An arginine on a loop of the bacterial chemotaxis protein CheW marked the target site, alongside strand residues and a short helical stretch. A 72-residue minibinder was modified against this site, with each design built on, and compared with, the best so far (the template). All structures and effects on binding described here were computed, not measured.

Target sequence: MTVPRIEAEDRDLVLFRSGDLLCGIDVARVQEINRNLDITVVHRAPDYVRGVLNLRGQLLTVIDLRRKLGMESVSIDSNMRVVVVRRDGVEVGLLVDQIVDIITADSLNTEPPPANVAGVGGIFFSAVYKMETALAAVLDLDRVLEK

Starting binder sequence: SLETIEKLLEKIREFYEEEYDDVELEIEEDDDEIIATVYLDDDDDDREVVEIKRKNGIALAYFPDGSILIVV

Here is the predicted structure of the unmutated complex.
């Protein structure tokens, strides 16, 4: 191998919706996807914090992804899920509208994000994955979880 | 890998042990699919079926309640 390269590897993505936007997260960053939507509102938290969830005895902060991406928050419905991710040893939940699929995204159809993705600033994404019928915006979790 | 599946099975056991005292797993493997039948508290009618899928060193467990556990 003349040049060791890692950046062009295929990777698995969890695909989900936030509003009309199809998003993806690298499966390696996801701890679990949970159906428990019994989220308790936390007063005086930032508006992008949906609340806290007691998940098997551990308290999980739940981020409202819609609000983080600049969309209007909506009422909880049964299609929603909490995507649990880890950052800096701390677990955080992302409230998403619907899980779509778990797929393998090949590197040949992966591109840098444009400056704007469906009205959302491109800074929230690390890539765009081109699918036959849709585009998936891959989240930059460090940006999404930033205060 | 076999280590990844073993780790996922441990997580499945832990998932149910928070609520149930006796958790027994029965594993059935067919090609790329693994079915874990979970027997809870020695009640033949109190069982759960967890579907396990493998790909590229990743193991996914799909729970009846719609939860998914992931092991990389």
């Amino acid at each position: 191998m003349t040049v060791p390269r890692i950046e062009a590897e295929d990777r698995d993505l969890v695909l989900f919706r936030s509003g009309d936007l199809l998003c993806g997260i690298d499966v390696a960053r996801v701890q679990e996807i949970n159906r428990n939507l019994d989220i308790t509102v936390v007063h005086r938290a930032p508006d992008y914090v949906r609340g806290v969830l007691n998940l098997r005895g551990q308290l999980l902060t739940v981020i409202d992804l819609r609000r983080k991406l600049g969309m209007e928050s909506v009422s909880i419905d049964s299609n929603m899920r909490v995507v649990v991710v880890r950052r800096d040893g701390v677990e955080v939940g992302l409230l998403v509208d619907q899980i779509v699929d778990i797929i393998t995204a090949d590197s040949l159809n992966t591109e840098p994000p444009p400056a704007n993705v469906a009205g959302v600033g491109g800074i929230f994404f690390s890539a765009v994955y081109k699918m036959e019928t849709a585009l998936a915006a891959v989240l930059d979790l460090d940006r999404v979880l930033e205060k | 890998s076999l280590e990844t599946i073993e780790k996922l099975l441990e997580k499945i056991r832990e998932f149910y042990e928070e609520e149930y005292d006796d958790v027994e797993l029965e594993i059935e493997e067919d090609d790329d699919e693994i079915i874990a039948t979970v027997y809870l508290d020695d009640d033949d009618d109190d069982r759960e079926v967890v579907e396990i899928k493998r790909k590229n060193g990743i193991a996914l467990a799909y729970f009846p309640d719609g939860s998914i556990l992931i092991v990389v």

In the starting model, the binder's fifth strand ran along target Val30 to Arg35, its third and fourth strands met target Asp12, Val27 and Ile102, and its first helix rested against the loop arginine, target Arg56. All replacements refer to the binder.

## Design 1: K55I

K55I was predicted to destabilize the complex. Binder Lys55, on the third strand, had donated a hydrogen bond to the backbone of target Ile102. The shorter, branched isoleucine side chain cannot do this, although the variant gave no reliable binding mode in which to check the explanation.

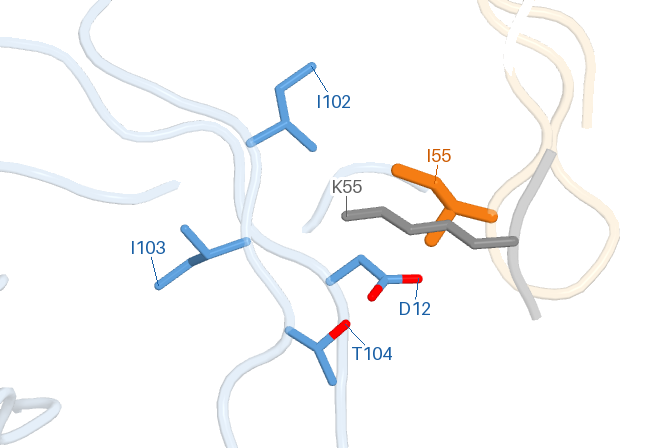
K55I near target Asp12, Ile102, Ile103 and Thr104, with the old side chain in gray, the new one in orange and target residues in blue. The close-ups each come from a single predicted structure, whose polar contacts are dashed; the discussion ignores those that don't recur across predictions.

## Design 2: D65Y/I70R

Predicted binding was weaker with D65Y/I70R. In the template, the backbone of binder loop residue Asp65 hydrogen-bonded to target Arg35, and fifth-strand Ile70 lay against target Val27 and Val30. A charged arginine probably suited those valines poorly, but the variant could not be placed with confidence and the replacements were not separated.

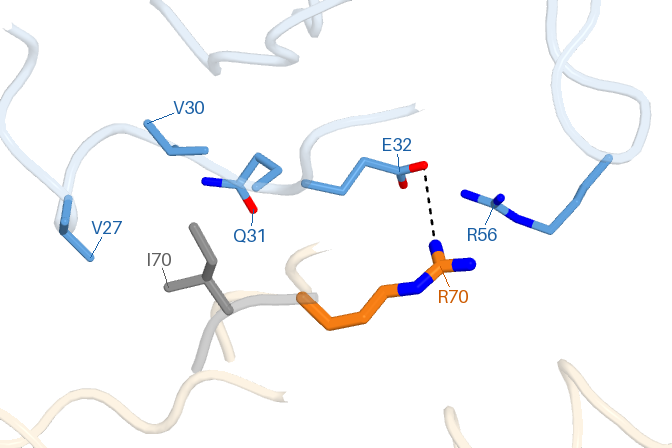
I70R with target Val27, Val30, Gln31, Glu32 and Arg56.

## Design 3: I70Y

I70Y was expected to hurt binding. The packing of binder Ile70 on target Val27 and Val30 gave way to an uncertain complex, suggesting that this patch accommodated a compact aliphatic group better than a large ring with a polar tip.

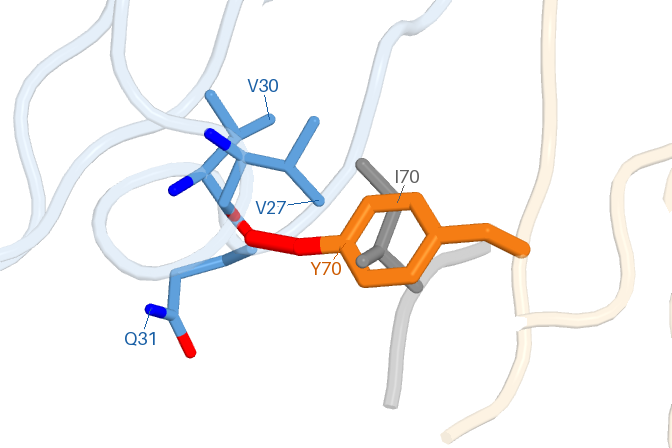
I70Y beside target Val27, Val30 and Gln31.

## Design 4: Y62L/S67Q

With Y62L/S67Q, predicted affinity fell. Binder Tyr62, on the fourth strand, had only grazed target Ile102, and fifth-strand Ser67 had only brushed target Ile33, Asn34 and Arg35. No dependable arrangement emerged for the variant, and such marginal contacts did not explain the decline.

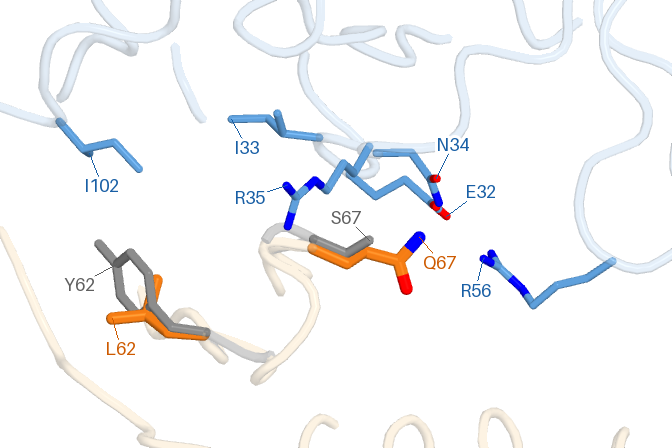
Y62L/S67Q laid onto the template's pose, with target Ile33, Asn34, Arg35 and Ile102 among the residues drawn.

## Design 5: K55R/L60F/D65S/I68T

K55R/L60F/D65S/I68T was predicted to be deleterious. Binder Lys55 and fourth-strand Leu60 had engaged target Ile102, Asp65 had bonded to target Arg35, and Ile68 had both packed and paired backbones with target Ile33. Threonine offers less nonpolar surface and phenylalanine needs more room, but the variant's placement was unresolved and no single cause could be assigned. The starting binder remained the template.

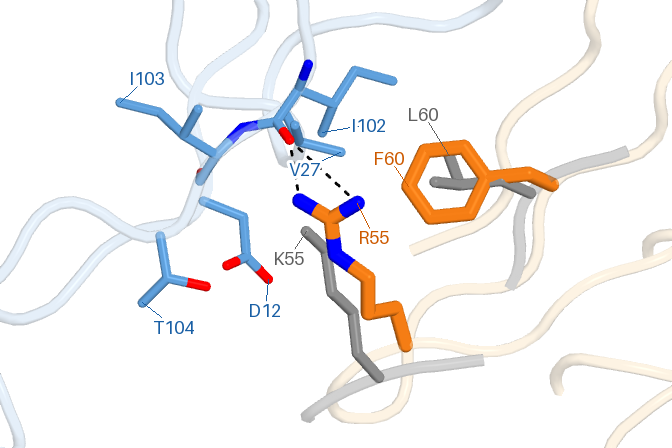
K55R and L60F near target Asp12, Val27, Ile102, Ile103 and Thr104.

## Design 6: I58N/V72N

I58N/V72N was predicted to stabilize the complex. On the fourth strand, binder Ile58 had packed against target Asp12 and Val27; asparagine kept the valine contact and hydrogen-bonded to Asp12, plausibly a better match for a carboxylate. Binder Val72 had skimmed target Val27 and Ala28, whereas Asn72 skimmed only Ala28. Elsewhere, binder Ile70 gained backbone pairing with target Gln31, and Lys55 packed on target Ile102. Both replacements were carried forward, their individual shares unknown.

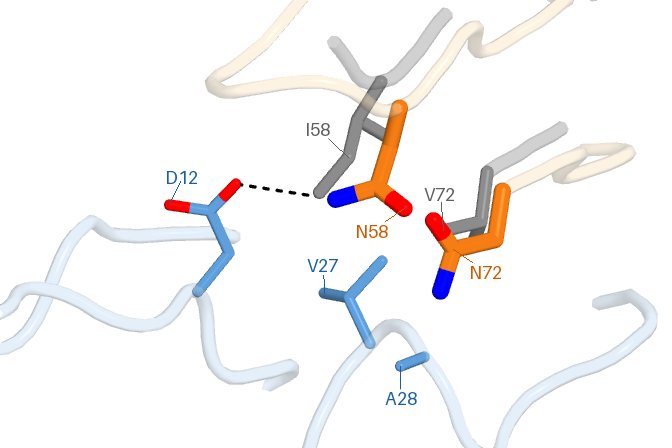
I58N/V72N with target Asp12, Val27 and Ala28.

## Design 7: K55M/S67N

Predicted affinity rose with K55M/S67N. Binder Met55 packed on target Asp12, Ile102 and Ile103, as lysine had in the template, offering similar reach without a charge. Binder Asn67 retained the hydrogen bond that serine had made there to the target Arg35 backbone, and its amide added packing and hydrogen bonding with target Asn34. The pair entered the template.

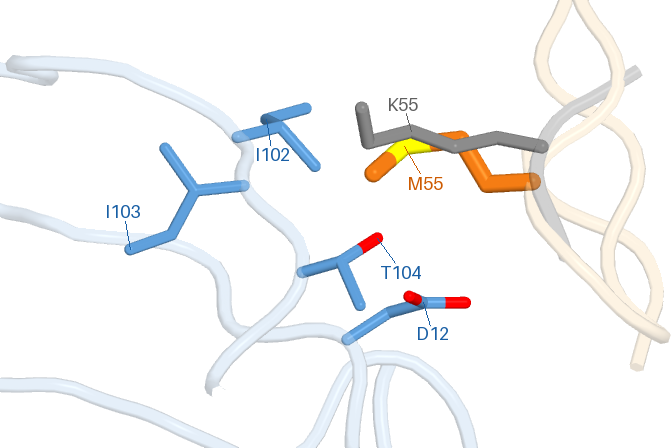
K55M beside target Asp12, Ile102, Ile103 and Thr104.

## Design 8: E18A

E18A was expected to help binding. In the binder's first helix, both glutamate and alanine packed against target Arg56, while nearby Lys11 gained a hydrogen bond to the target Gln31 backbone. Although glutamate complements arginine in charge, the smaller, helix-favoring alanine may have let the helix settle more closely. It was retained.

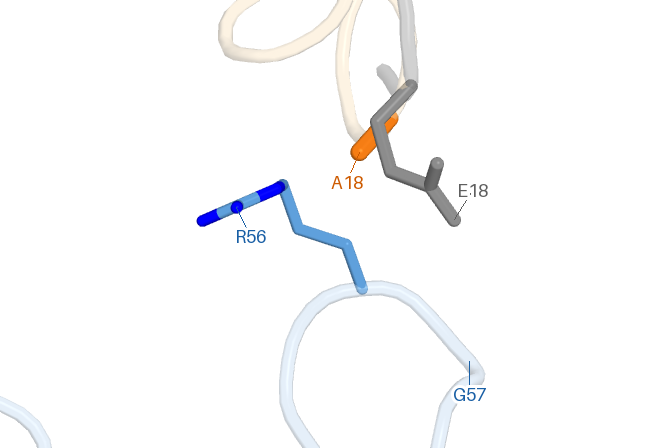
E18A next to target Arg56 and Gly57.

## Design 9: E14R/F15Y/D65E/N67F

Predicted binding was far weaker with E14R/F15Y/D65E/N67F. Binder Glu14 had lightly touched target Arg56, whereas Arg14 found no stable partner; Tyr15 packed on Arg56 as phenylalanine had. Binder Glu65 kept its backbone bond to target Arg35 and added packing. Binder Phe67 lay against target Glu32 and Asn34 but lost asparagine's bond to the Arg35 backbone. The helix contacts of Lys11 and Ala18 also disappeared. Charge repulsion near Arg56 and the lost hydrogen bonds may both have contributed.

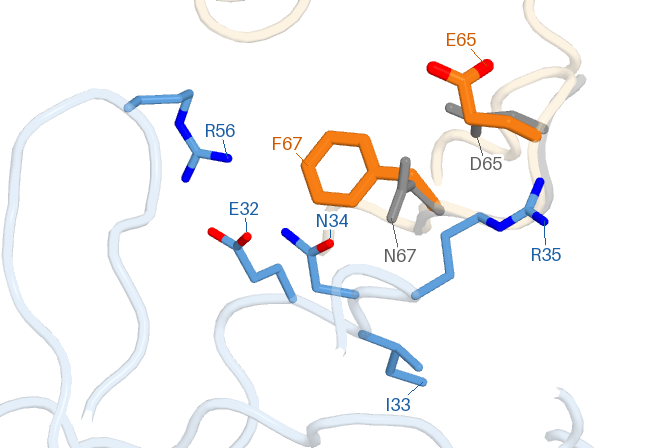
N67F and D65E with target Glu32, Ile33, Asn34, Arg35 and Arg56.

## Design 10: A18L

A18L was predicted to destabilize the complex. Leucine still packed on target Arg56, but binder Lys11 lost its bond to the target Gln31 backbone. That bond had also been absent with glutamate, suggesting that small size mattered more than hydrophobicity at binder position 18.

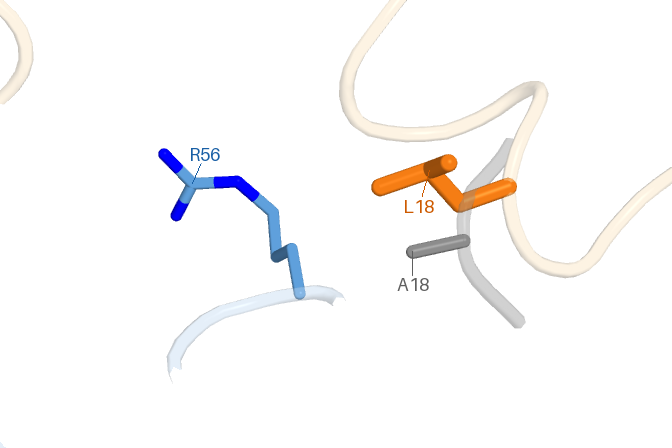
A18L against target Arg56.

## Design 11: F15H

Predicted affinity fell sharply with F15H. Binder Phe15 had packed on target Arg56, whereas histidine made no lasting target contact. Binder Ala18 also left Arg56, and the bonds from Lys11 and Asn72 to the backbones of target Gln31 and Val27, respectively, were lost. The smaller, more polar ring apparently could not hold the helix against the arginine.

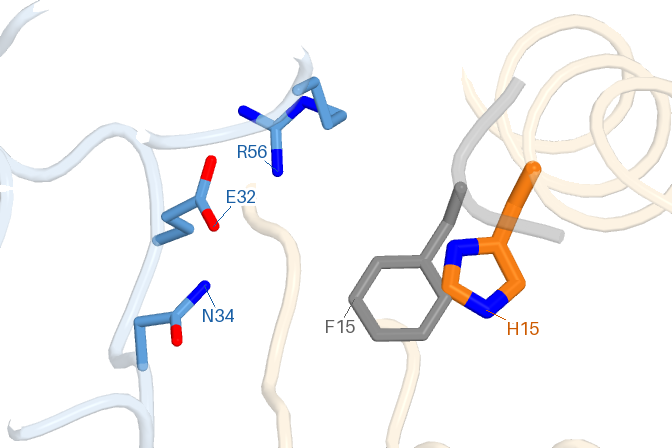
F15H near target Glu32, Asn34 and Arg56.

## Design 12: N67S

The reversion N67S was expected to hurt binding. Binder Asn67 had packed on target Asn34 and bonded to the Arg35 backbone; serine made only glancing contact with Ile33 to Arg35. Bonds from binder Lys11 and Asn72 to the target backbone were also lost. This single replacement supported a contribution from asparagine itself, probably through its longer polar reach.

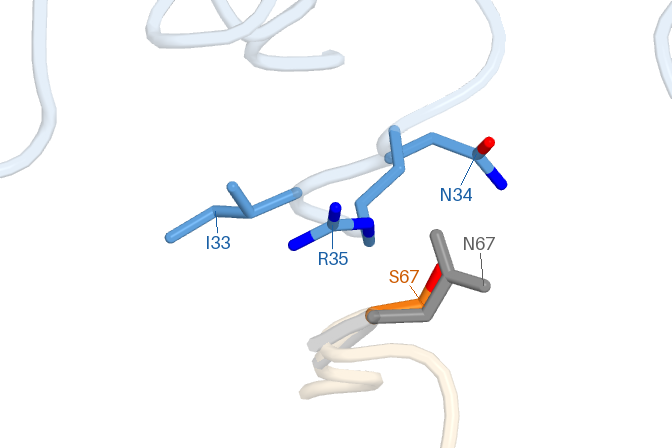
N67S alongside target Ile33, Asn34 and Arg35.

## Design 13: N56K/L60M

N56K/L60M was predicted to be deleterious. Binder loop residue Asn56 had hydrogen-bonded to target Asp12, which lysine scarcely reached despite its opposite charge. Binder Met60 preserved leucine's packing on target Ile102. Binder Met55 gained contact with target Thr104, but Ile70 left target Val27 and Asn72 lost its bond to the target Val30 backbone. The cost could not be traced to either replacement alone.

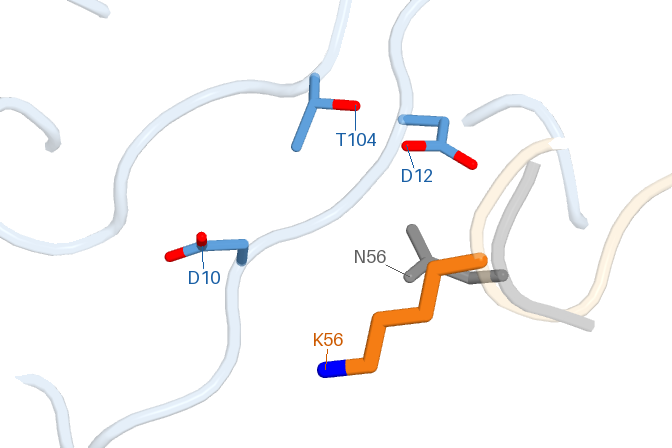
N56K near target Asp10, Asp12 and Thr104.

## Design 14: M55H

With M55H, predicted binding was weaker. Histidine kept contact with target Asp12 but lost methionine's packing on Ile102 and Ile103, and binder Asn72 lost a bond to target Gln31. Together with K55I, this suggested that binder position 55 needed a long, flexible side chain to reach the isoleucines.

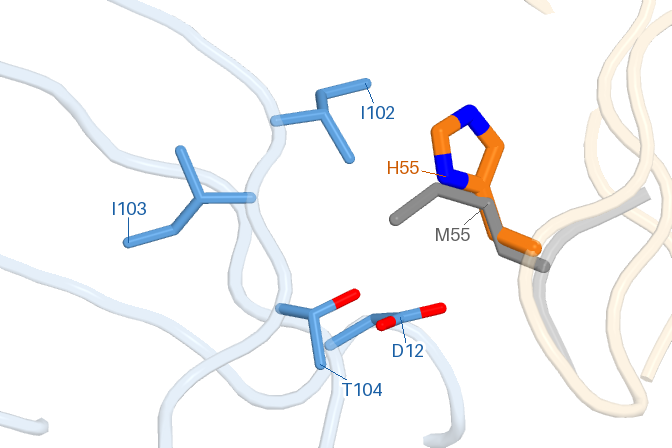
M55H with target Asp12, Ile102, Ile103 and Thr104.

## Design 15: K11R/L69D

K11R/L69D was predicted to destabilize the complex severely. Fifth-strand Leu69 of the binder had packed on target Glu32, and aspartate put a like charge beside that residue, a probable source of repulsion. Binder Arg11 made only faint contact with target Gln31, losing lysine's hydrogen bond, and Phe15 and Ala18 both left target Arg56. Binder Asn72 traded a bond to the target Val27 backbone for one to Ala28. Neither replacement was tested alone.

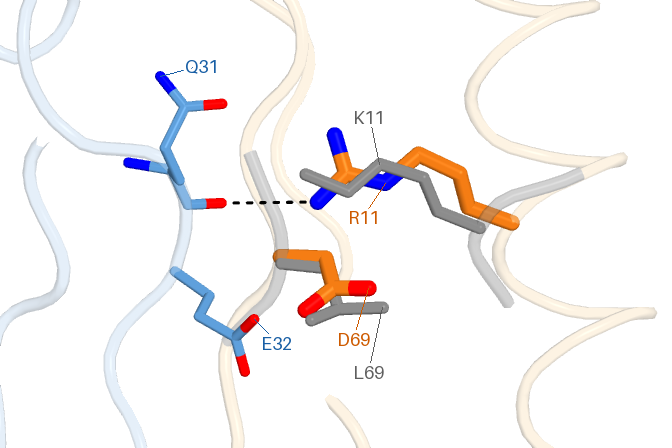
K11R/L69D beside target Gln31 and Glu32.

## Design 16: N67M/I70Y

Predicted affinity dropped steeply with N67M/I70Y. Binder Asn67 had engaged target Asn34 and Arg35, while Ile70 had packed on target Val27 and Val30 and paired with the Gln31 backbone. The variant had no well-defined binding mode. Methionine lacks asparagine's amide, and tyrosine had already been unfavorable alone, so both may have contributed.

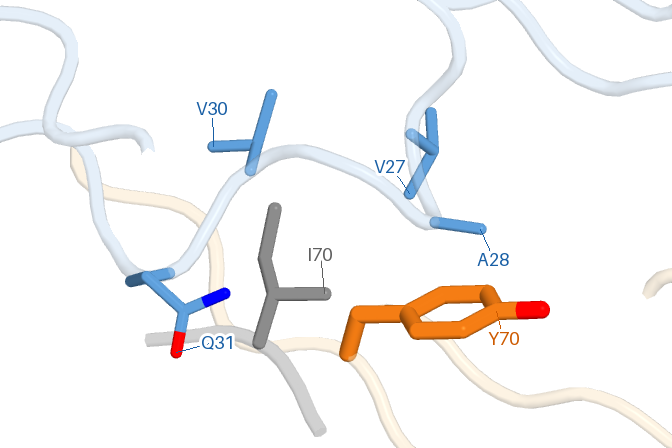
I70Y with target Val27, Ala28, Val30 and Gln31.

## Design 17: D21E/I27L/N56G/F63L

D21E/I27L/N56G/F63L was predicted to be beneficial. Binder positions 21 (loop), 27 (first strand) and 63 (fourth strand) had no persistent target contact before or after. Binder Gly56 and Asn58 no longer hydrogen-bonded to target Asp12, and Ile70 left target Val27, while Asn72 gained a bond to the target Ala28 backbone. These contacts did not account for the gain, which might have reflected loop geometry or the binder's internal packing. All four replacements were kept.

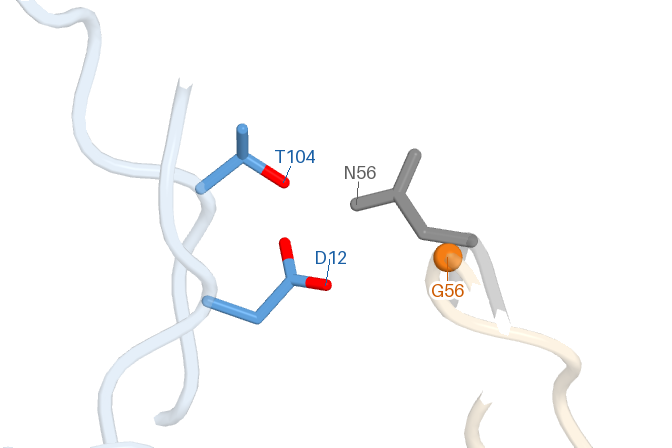
N56G near target Asp12 and Thr104.

## The final design and the target's preferences

Design 17 was the best overall, with far stronger predicted binding than the starting binder and a confidently modelled interface.

Final binder sequence: SLETIEKLLEKIREFYEAEYEDVELELEEDDDEIIATVYLDDDDDDREVVEIKRMGGNALAYLPDGNILIVN

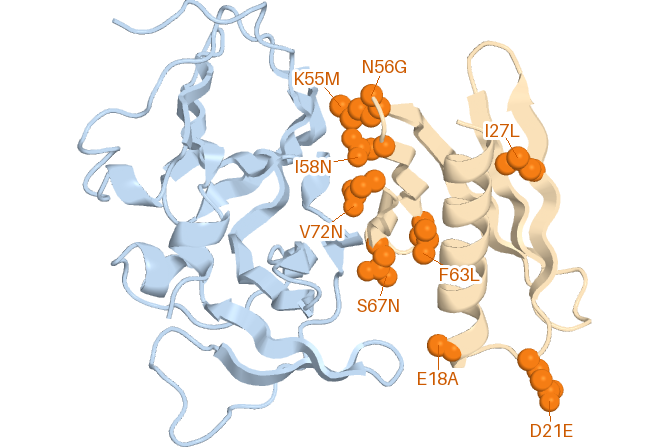
The whole final complex, with the target in pale blue, the binder in pale orange and side chains that differ from the start as orange spheres.

The predictions favored an interface built on strand pairing, with binder Ile68 and Ile70 bonded backbone to backbone with target Ile33 and Gln31. Along that edge they favored a compact aliphatic side chain at binder position 70 against target Val30, leucine at 69 over target Glu32, and asparagine at 67 for target Asn34 and Arg35. The Asp65 backbone held one end, and Asn72 bonded to target Val27, Ala28, Val30 and Gln31 at the other.

On the flanks, the models favored phenylalanine at binder position 15 and a small alanine at 18 against target Arg56, with Lys11 reaching the target Gln31 backbone. Flexible Met55 and Leu60 covered target Ile102, and Asn58 packed on target Val27; hydrogen bonds to target Asp12 appeared dispensable.

The predictions disfavored tyrosine at binder position 70, histidine at 15 or 55, isoleucine at 55, larger side chains at 18 and serine at 67. On evidence from combined replacements only, they also argued against a negative charge facing target Glu32 or a positive charge near target Arg56 or the valine patch.